The starting design is a 71-residue minibinder with four helices, set against a response regulator receiver domain-containing protein from Alphaproteobacteria. All structures and binding effects described here are model predictions, and experiments might show something different.

Target sequence: MPLAGTRVFIVEDEALILDTLQDMLEDLGCHVVESAARVDEALAKLPSLDFDVAVLDVNVAGTRIDPVADVLAERGMPFFFASGYGRGSLPAAHSARVLLSKPYRTADLRAALHSVLPQ

Starting binder sequence: SRRRQRRIYRRAAEIADEMSDREFAEVQREFEEYREEHGVSEPQYDILLALYVYAEGNGLDFEEVIEEYDQ

The two are predicted to dock like this:
């Protein structure tokens, strides 16, 4: 299953982490169509945004990611979480979702994308 | 500087990318012990873990890596 052309939305407040993730996704053939550094920013962008998968930091600028995850789940949009704290850090309503550990490894990122994307 | 911080973080990511699952899990466990001892807050966790990976991969002292990063 090719990742080429996969459109990615990223919610991440740390610029160094965002830059690295963008580079890794581009190396995999994905296209980062948008990012947000705050939960309110992400929520404001979602209604007009077209993408295939979202990567969500579990805590963004001191705010829990739960509202964004809830919207994506309600819309049936694929997403996975990123965290350095393991599964205990996931929103309770999304505790079974795919979690990607930080710092990112290419093999783990590829596997997460394949597991959440259709087909 | 921001340029130095970016270089260190990217190198940490490269080092992590070369680790086996076992090596990566061990480094994460070691950093968890550090975090419990020093009380690292959530906003700092992702950067400090990367610096820990960087220190391990280069055989460097973690506290010295933190000092270099902050300069």
């Amino acid at each position: 299953m090719p990742l080429a052309g996969t459109r990615v939305f990223i919610v991440e407040d740390e610029a160094l982490i965002l830059d690295t993730l963008q580079d890794m996704l581009e190396d995999l053939g994905c296209h980062v169509v948008e990012s947000a550094a705050r939960v309110d920013e992400a929520l404001a962008k979602l209604p007009s945004l077209d993408f295939d998968v979202a990567v969500l930091d579990v805590n963004v600028a001191g705010t829990r990611i739960d509202p964004v995850a809830d919207v994506l789940a309600e819309r049936g949009m694929p997403f996975f979480f990123a965290s350095g704290y393991g599964r205990g850090s996931l929103p309770a309503a999304h505790s079974a979702r795919v979690l990607l550990s930080k710092p990112y490894r290419t093999a783990d990122l590829r596997a997460a994308l394949h597991s959440v994307l259709p087909q | 500087s921001r340029r130095r911080q970016r270089r260190i973080y990217r190198r940490a990511a490269e080092i992590a990318d070369e680790m086996s699952d076992r090596e990566f899990a061990e480094v994460q466990r070691e950093f968890e012990e550090y975090r419990e001892e020093h009380g690292v807050s959530e906003p700092q966790y992702d950067i400090l873990l990367a610096l820990y990976v960087y220190a391990e991969g280069n055989g460097l002292d973690f506290e010295e890596v933190i000092e270099e990063y902050d300069q």

Helix 1 of the binder lies along a target helix, placing Tyr9 against the target's Leu16, Ile17 and Thr20. The binder's Ala16, Asp17, Met19, Asp21 and Phe24 gather around target Arg105. From helix 3, binder Asp46 forms a salt bridge with target Lys102, while binder Leu49 and Val53 cover target Pro103. Each mutant is built on and compared with the baseline, the best design so far.

## Mutant 1: A13V

A13V, in helix 1, is predicted to be beneficial. The binder's alanine only grazes target Thr20 and Tyr104, whereas valine rests against target Thr20 and Met24, probably filling spare room with its extra methyl groups. Nearby, binder Arg6 gains a salt bridge to target Asp23, and binder Arg10 a hydrogen bond to target Thr20. This mutant becomes the baseline.

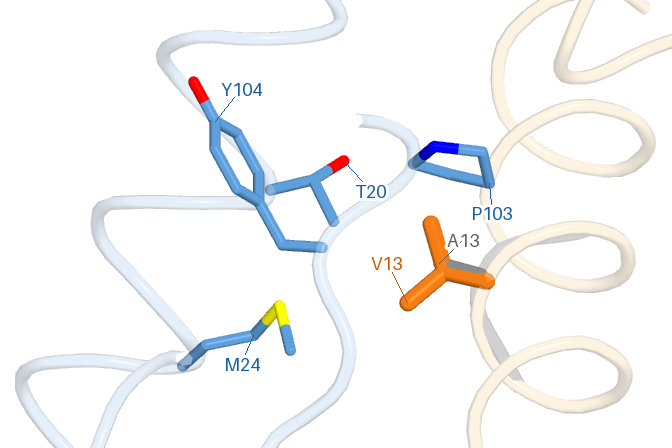
A13V is shown with the old side chain in gray, the new one in orange, and target Thr20, Met24, Pro103 and Tyr104 in blue. Throughout, dashed lines are the polar contacts of just the one model drawn; the description keeps to bonds found in a majority of the models.

## Mutant 2: D17N

D17N, at the end of helix 1, is predicted to be neutral and is not adopted. Asparagine keeps the hydrogen bonds to target Thr106 and the contact with target Arg105, though it no longer packs against the threonine. The negative charge appears dispensable.

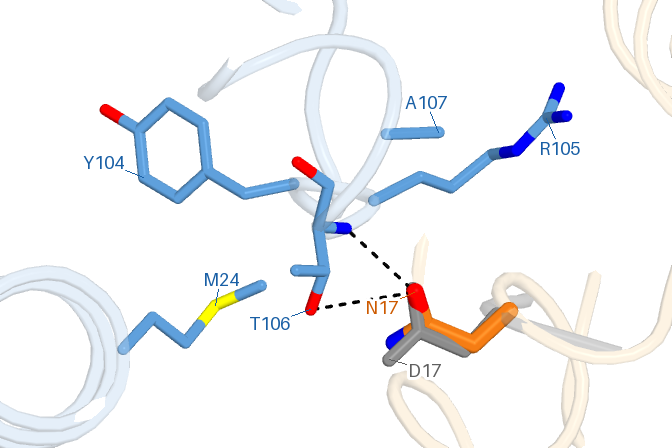
D17N is shown with target Met24, Tyr104, Arg105, Thr106 and Ala107.

## Mutant 3: Y9F, R35Y, Y69M

Together, Y9F, R35Y and Y69M are strongly disfavored by the calculation. In the baseline, binder Tyr9 and Tyr69 both touch target Leu16, and binder Arg35 lies against target Tyr85. The mutant cannot be placed reliably on the target, so there are no new contacts to show which substitution does the harm.

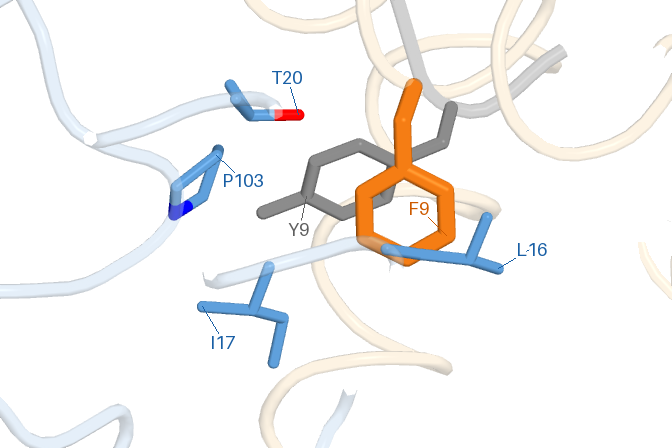
Y9F is shown beside target Leu16, Ile17, Thr20 and Pro103.

## Mutant 4: Q5R, V40L, E42P

The combination of Q5R, V40L and E42P is predicted to be tolerated, without improving on the baseline. In helix 1, arginine brushes target Leu16 as glutamine does. In the binder's loop, Leu40 gives up a faint contact with target Tyr85, while Pro42 still meets that ring but loses the glutamate's hydrogen bond to it. That bond seems inessential, although a new contact between binder Ala50 and target Pro103 may compensate.

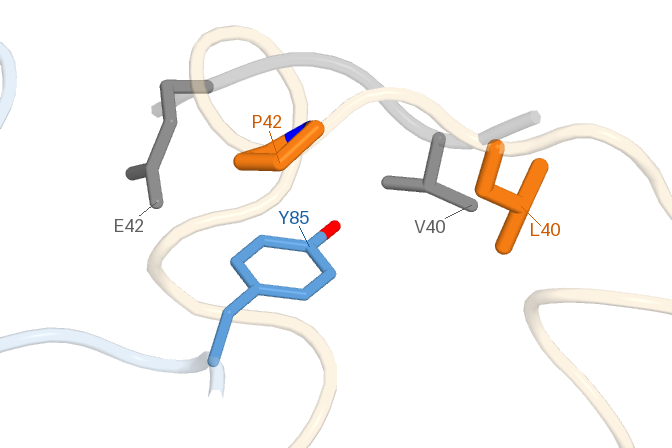
E42P and V40L are shown near target Tyr85, with the old binder laid onto the new pose.

## Mutant 5: D17L, Q28W, Y45I

The mutant carrying D17L, Q28W and Y45I comes out far behind in the prediction. Each original side chain makes a hydrogen bond: binder Asp17 to target Thr106, binder Gln28 to target Ser101, and binder Tyr45 to the backbone of target Gly84. All three replacements are more hydrophobic, but no dependable complex emerges to separate their effects.

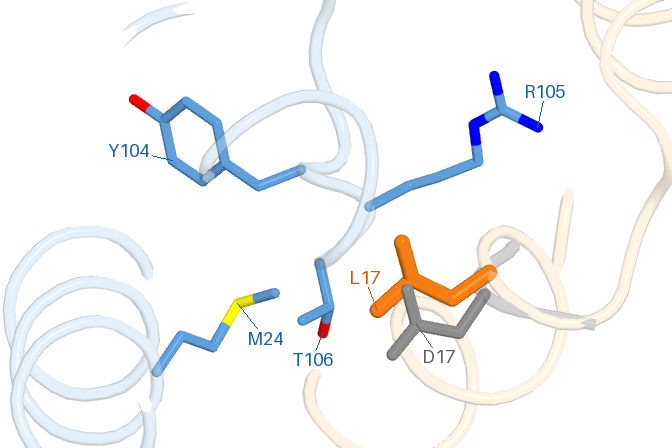
D17L is laid onto the earlier design's pose, beside target Met24, Tyr104, Arg105 and Thr106.

## Mutant 6: D17L

D17L alone is predicted to be severely damaging, so it could account for the preceding result. Again the binder finds no reliable placement. A leucine side chain cannot hydrogen-bond to target Thr106, and its nonpolar bulk may fit poorly against this polar stretch of the target.

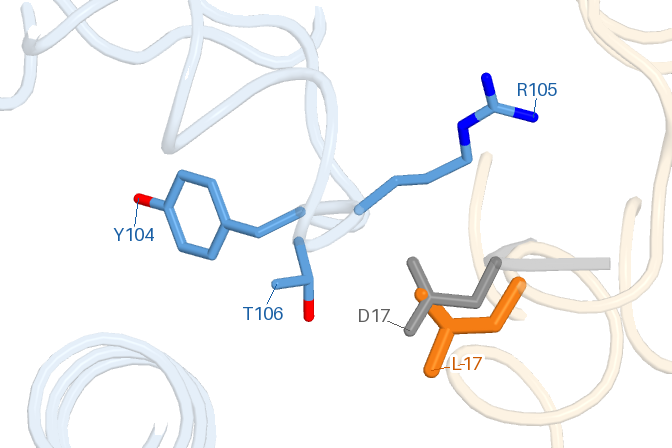
D17L is shown with target Tyr104, Arg105 and Thr106.

## Mutant 7: M19I, Q28F, I47V

Combining M19I, Q28F and I47V is predicted to be highly deleterious. Binder residue 19, in a loop, keeps its backbone hydrogen bond to target Arg105. However, binder Phe28 loses the bond to target Ser101 and only skims target Gly84, while the shorter binder Val47 withdraws from target Glu14 and Ile17. Either loss could matter, as could several contacts that lapse along helix 1.

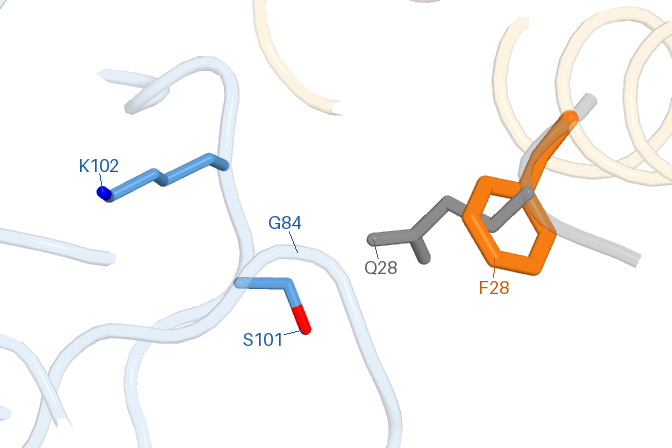
Q28F is shown near target Gly84, Ser101 and Lys102.

## Mutant 8: D46V

D46V, in helix 3, is disfavored by the calculation. Valine still touches target Lys102 but cannot form the salt bridge, and contact with target Ile17 disappears. Although the aspartate sits near the like charges of target Glu12 and Asp57, its pairing with the lysine apparently outweighs any repulsion.

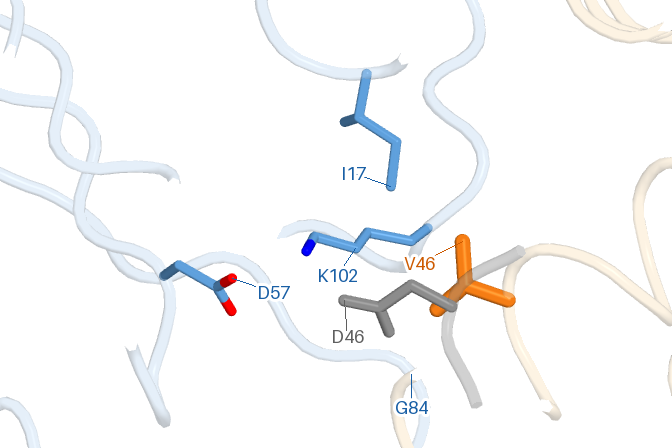
D46V is shown among target Ile17, Asp57, Gly84 and Lys102.

## Mutant 9: Y9M, D17Y, D46H

With Y9M, D17Y and D46H, the design falls far behind the baseline in the prediction. The binder sits differently: its Met9 meets target Gly84, its Tyr17 lies on target Thr20 and Met24, and its His46 touches target Ser101. The salt bridge to target Lys102 is gone, but the rearrangement cannot be traced to any single substitution.

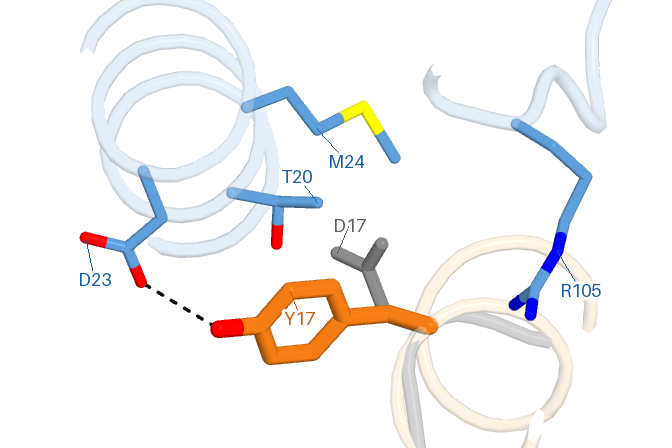
D17Y is shown with target Thr20, Asp23, Met24 and Arg105, with the old binder laid onto the new pose.

## Mutant 10: S20D

S20D, in the loop after helix 1, is predicted to be neutral, and the baseline stands. Serine hardly reaches target Arg105, whereas the new residue hydrogen-bonds to it through the backbone. Binder Ala16 loses its contact with the same arginine, which may cancel the gain.

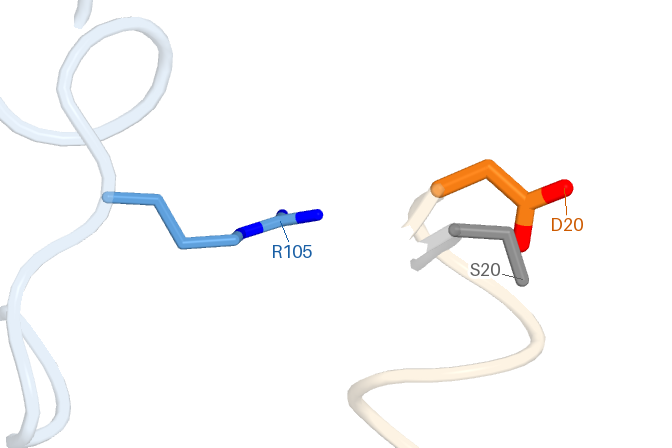
S20D is shown beside target Arg105.

## Mutant 11: D17G

D17G is predicted to be advantageous. Glycine gives up the hydrogen bonds to target Thr106 and retains only a glancing contact with target Arg105, so local contacts do not explain the gain. Elsewhere, binder Gln28 shifts its hydrogen bond from target Ser101 to the backbone of target Lys102.

Perhaps this helix end is crowded against the target, so that aspartate and asparagine offset their bulk with hydrogen bonds, leucine and tyrosine fit badly, and glycine lets the binder settle. D17G joins A13V in the baseline.

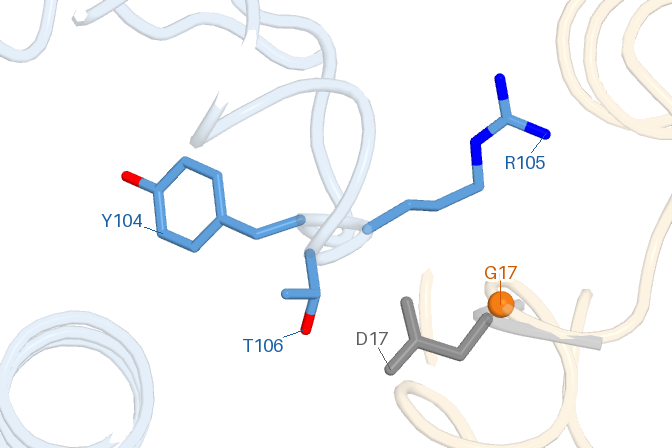
D17G is shown with target Tyr104, Arg105 and Thr106.

## Mutant 12: R22E

The charge reversal R22E, in helix 2, comes out level in the prediction and is not retained. Neither side chain makes lasting contact with the target, which probably explains the indifference.

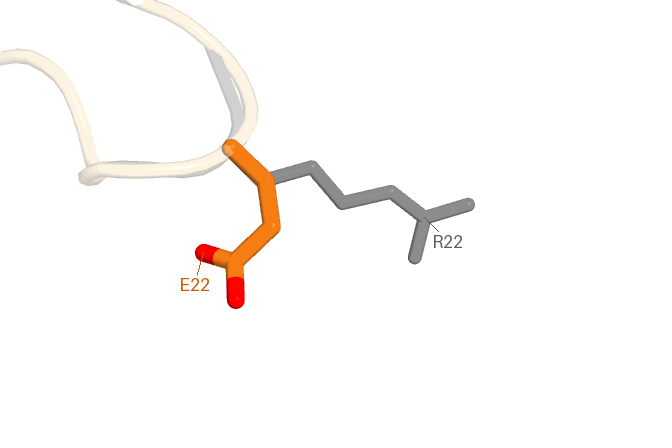
R22E is shown with no target residue close enough to be drawn.

## Mutant 13: E42D, P43A, L49I

E42D, P43A and L49I are together predicted to be neutral, leaving the baseline unchanged. In the binder's loop, Asp42 gains hydrogen bonds to target Asn59 and Tyr85, while position 43 stays off the interface. In helix 3, binder Ile49 keeps the leucine's contact with target Pro103 but not with target Gly84. These changes may be individually minor or may balance out.

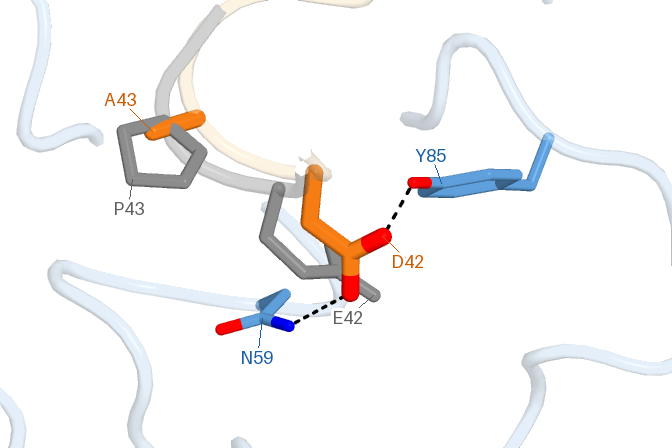
E42D and P43A are shown near target Asn59 and Tyr85.

## Mutant 14: E42G

E42G is predicted to be tolerated, with no gain to carry forward. Removing the side chain ends its packing against target Asn59 and Tyr85. Since proline and aspartate also appear here in neutral mutants, this loop position probably contributes little.

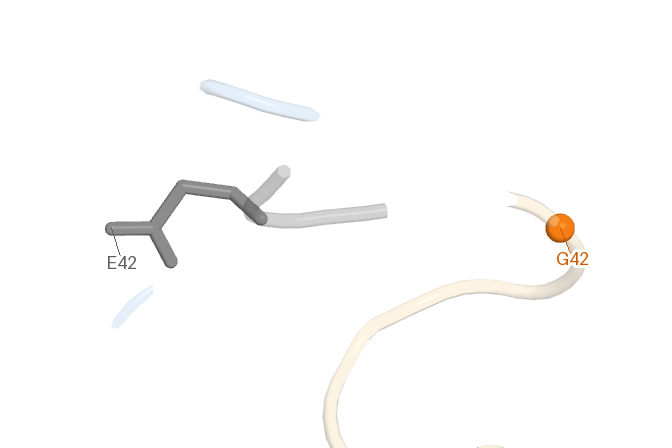
E42G is shown with the old binder laid onto the new pose and no target residue near enough to draw.

## Mutant 15: Q5Y

Q5Y, early in helix 1, is predicted to be strongly deleterious. The glutamine only grazes target Leu16, yet with tyrosine no trustworthy complex is obtained, and the contacts offer no explanation. Because mutant 4 accommodates a flexible arginine here, the rigid ring may be a greater obstacle than size alone.

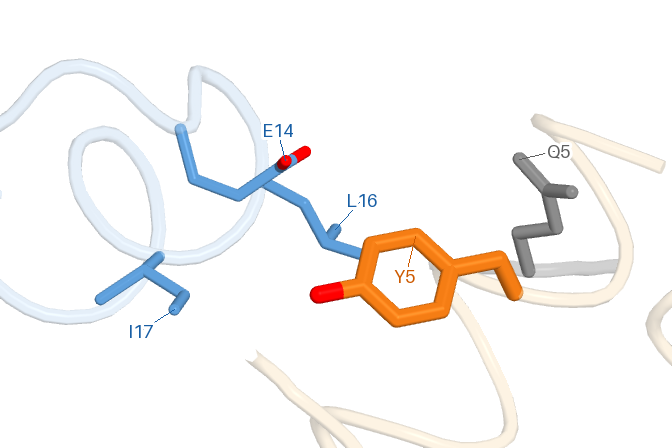
Q5Y is laid onto the earlier design's pose, beside target Glu14, Leu16 and Ile17.

## Mutant 16: D21N, R35K, V53M

The set D21N, R35K and V53M is heavily disfavored by the calculation. In helix 2, binder Asn21 makes only a hydrogen bond to target Arg105 in place of a salt bridge, and binder Lys35 scarcely reaches target Tyr85. Binder Met53 stays on target Pro103, while binder Val13 loses touch with target Met24. The missing charge pair is a plausible cause, but it is not tested separately.

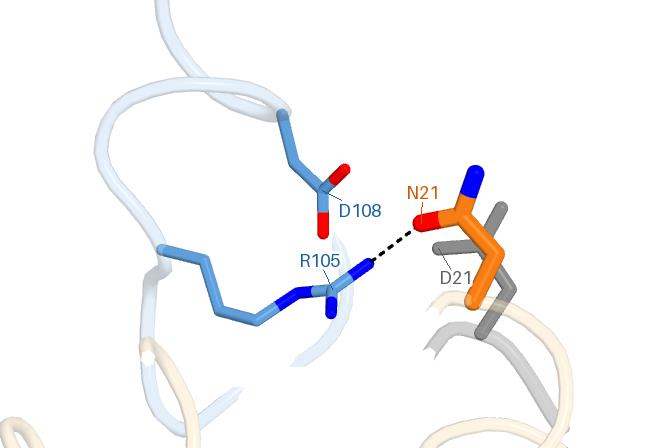
D21N is shown with target Arg105 and Asp108.

## Mutant 17: R2Y

R2Y, at the start of helix 1, is predicted to be neutral, so the baseline stays. Arginine has no stable partner on the target, whereas tyrosine lays its ring against target Leu16. This added hydrophobic contact seems insufficient by itself, and binder Asp46 meanwhile loses contact with target Ile17.

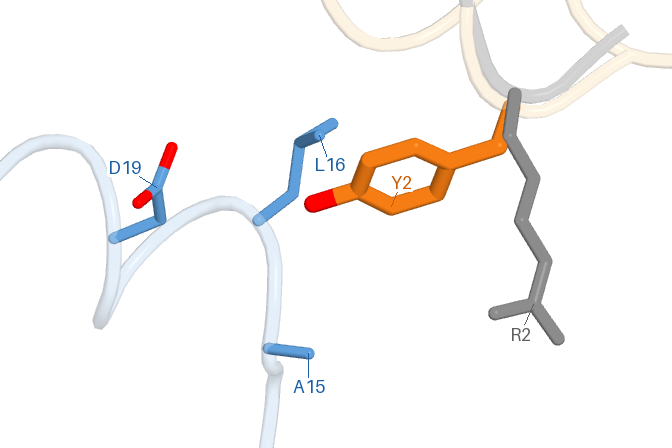
R2Y is shown beside target Ala15, Leu16 and Asp19.

## Mutant 18: R2Y, Q28H, E42D

R2Y combined with Q28H and E42D comes out ahead in the prediction. Binder Tyr2 again covers target Leu16, and binder His28 preserves the hydrogen bond to the backbone of target Lys102. Binder Asp42 leaves target Asn59 and only brushes target Tyr85.

The contacts do not clearly explain the gain. R2Y is neutral alone and E42D occurs in a neutral mutant, but Q28H is never isolated, so the credit belongs to the combination. All three substitutions enter the baseline.

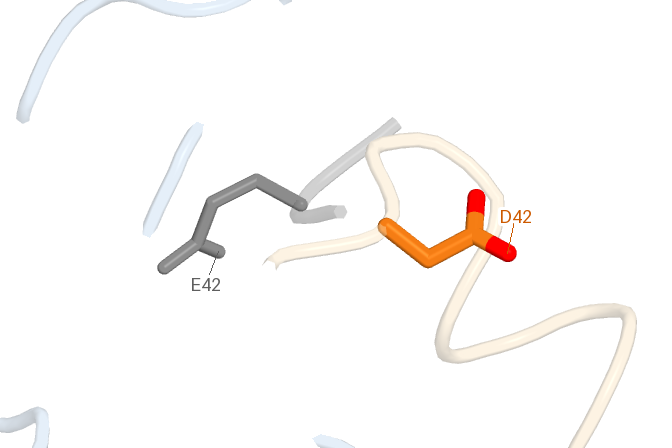
E42D is shown with the old binder laid onto the new pose and no target residue within drawing range.

## Mutant 19: Y69I

Y69I, in helix 4, is predicted to be damaging and is not kept. Tyrosine rests on target Leu16, while isoleucine makes no persistent contact. Hydrophobic character alone seems inadequate here without the reach of the ring.

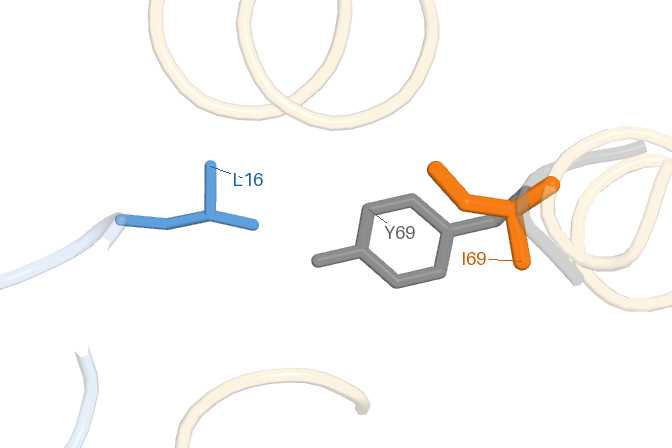
Y69I is shown near target Leu16.

## The resulting design

The best design is mutant 18, which carries R2Y, A13V, D17G, Q28H and E42D and comes out far ahead of the starting design in the prediction.

Final binder sequence: SYRRQRRIYRRAVEIAGEMSDREFAEVHREFEEYREEHGVSDPQYDILLALYVYAEGNGLDFEEVIEEYDQ

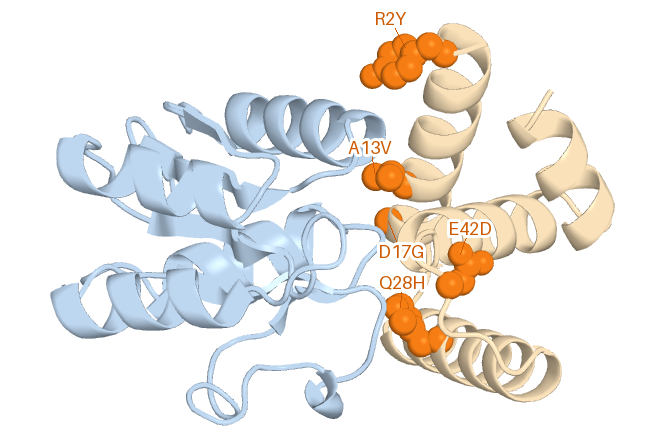
The whole final complex is shown with the target in pale blue, the binder in pale orange, and side chains that differ from the start as orange spheres.

## What the target wants from a binder

The final interface is modelled with confidence and rests mainly on two regions. Along the target helix spanning Leu16 to Met24, the predictions favor hydrophobic side chains long enough to make contact: valine over alanine at binder position 13, and tyrosine over isoleucine at 69. Binder Tyr2, Tyr9 and Ile47 extend this packing, and binder Arg6 and Arg10 pair with target Asp19 and Asp23.

Along the target segment from Ser101 to Arg105, the predictions favor aspartate at binder position 46, facing target Lys102, and less certainly at 21, facing target Arg105. Binder Phe24, Leu49 and Val53 give target Pro103 a nonpolar cover. Glycine fares best among the residues tried at binder position 17, and a hydrogen-bonding glutamine or histidine appears to suit position 28.

Binder positions 20, 22 and 42 accept the changes tried. The predictions argue against bulky hydrophobic residues at binder position 17, tyrosine at 5, and removal of the acidic side chains that pair with the target's Lys102 and, probably, its Arg105.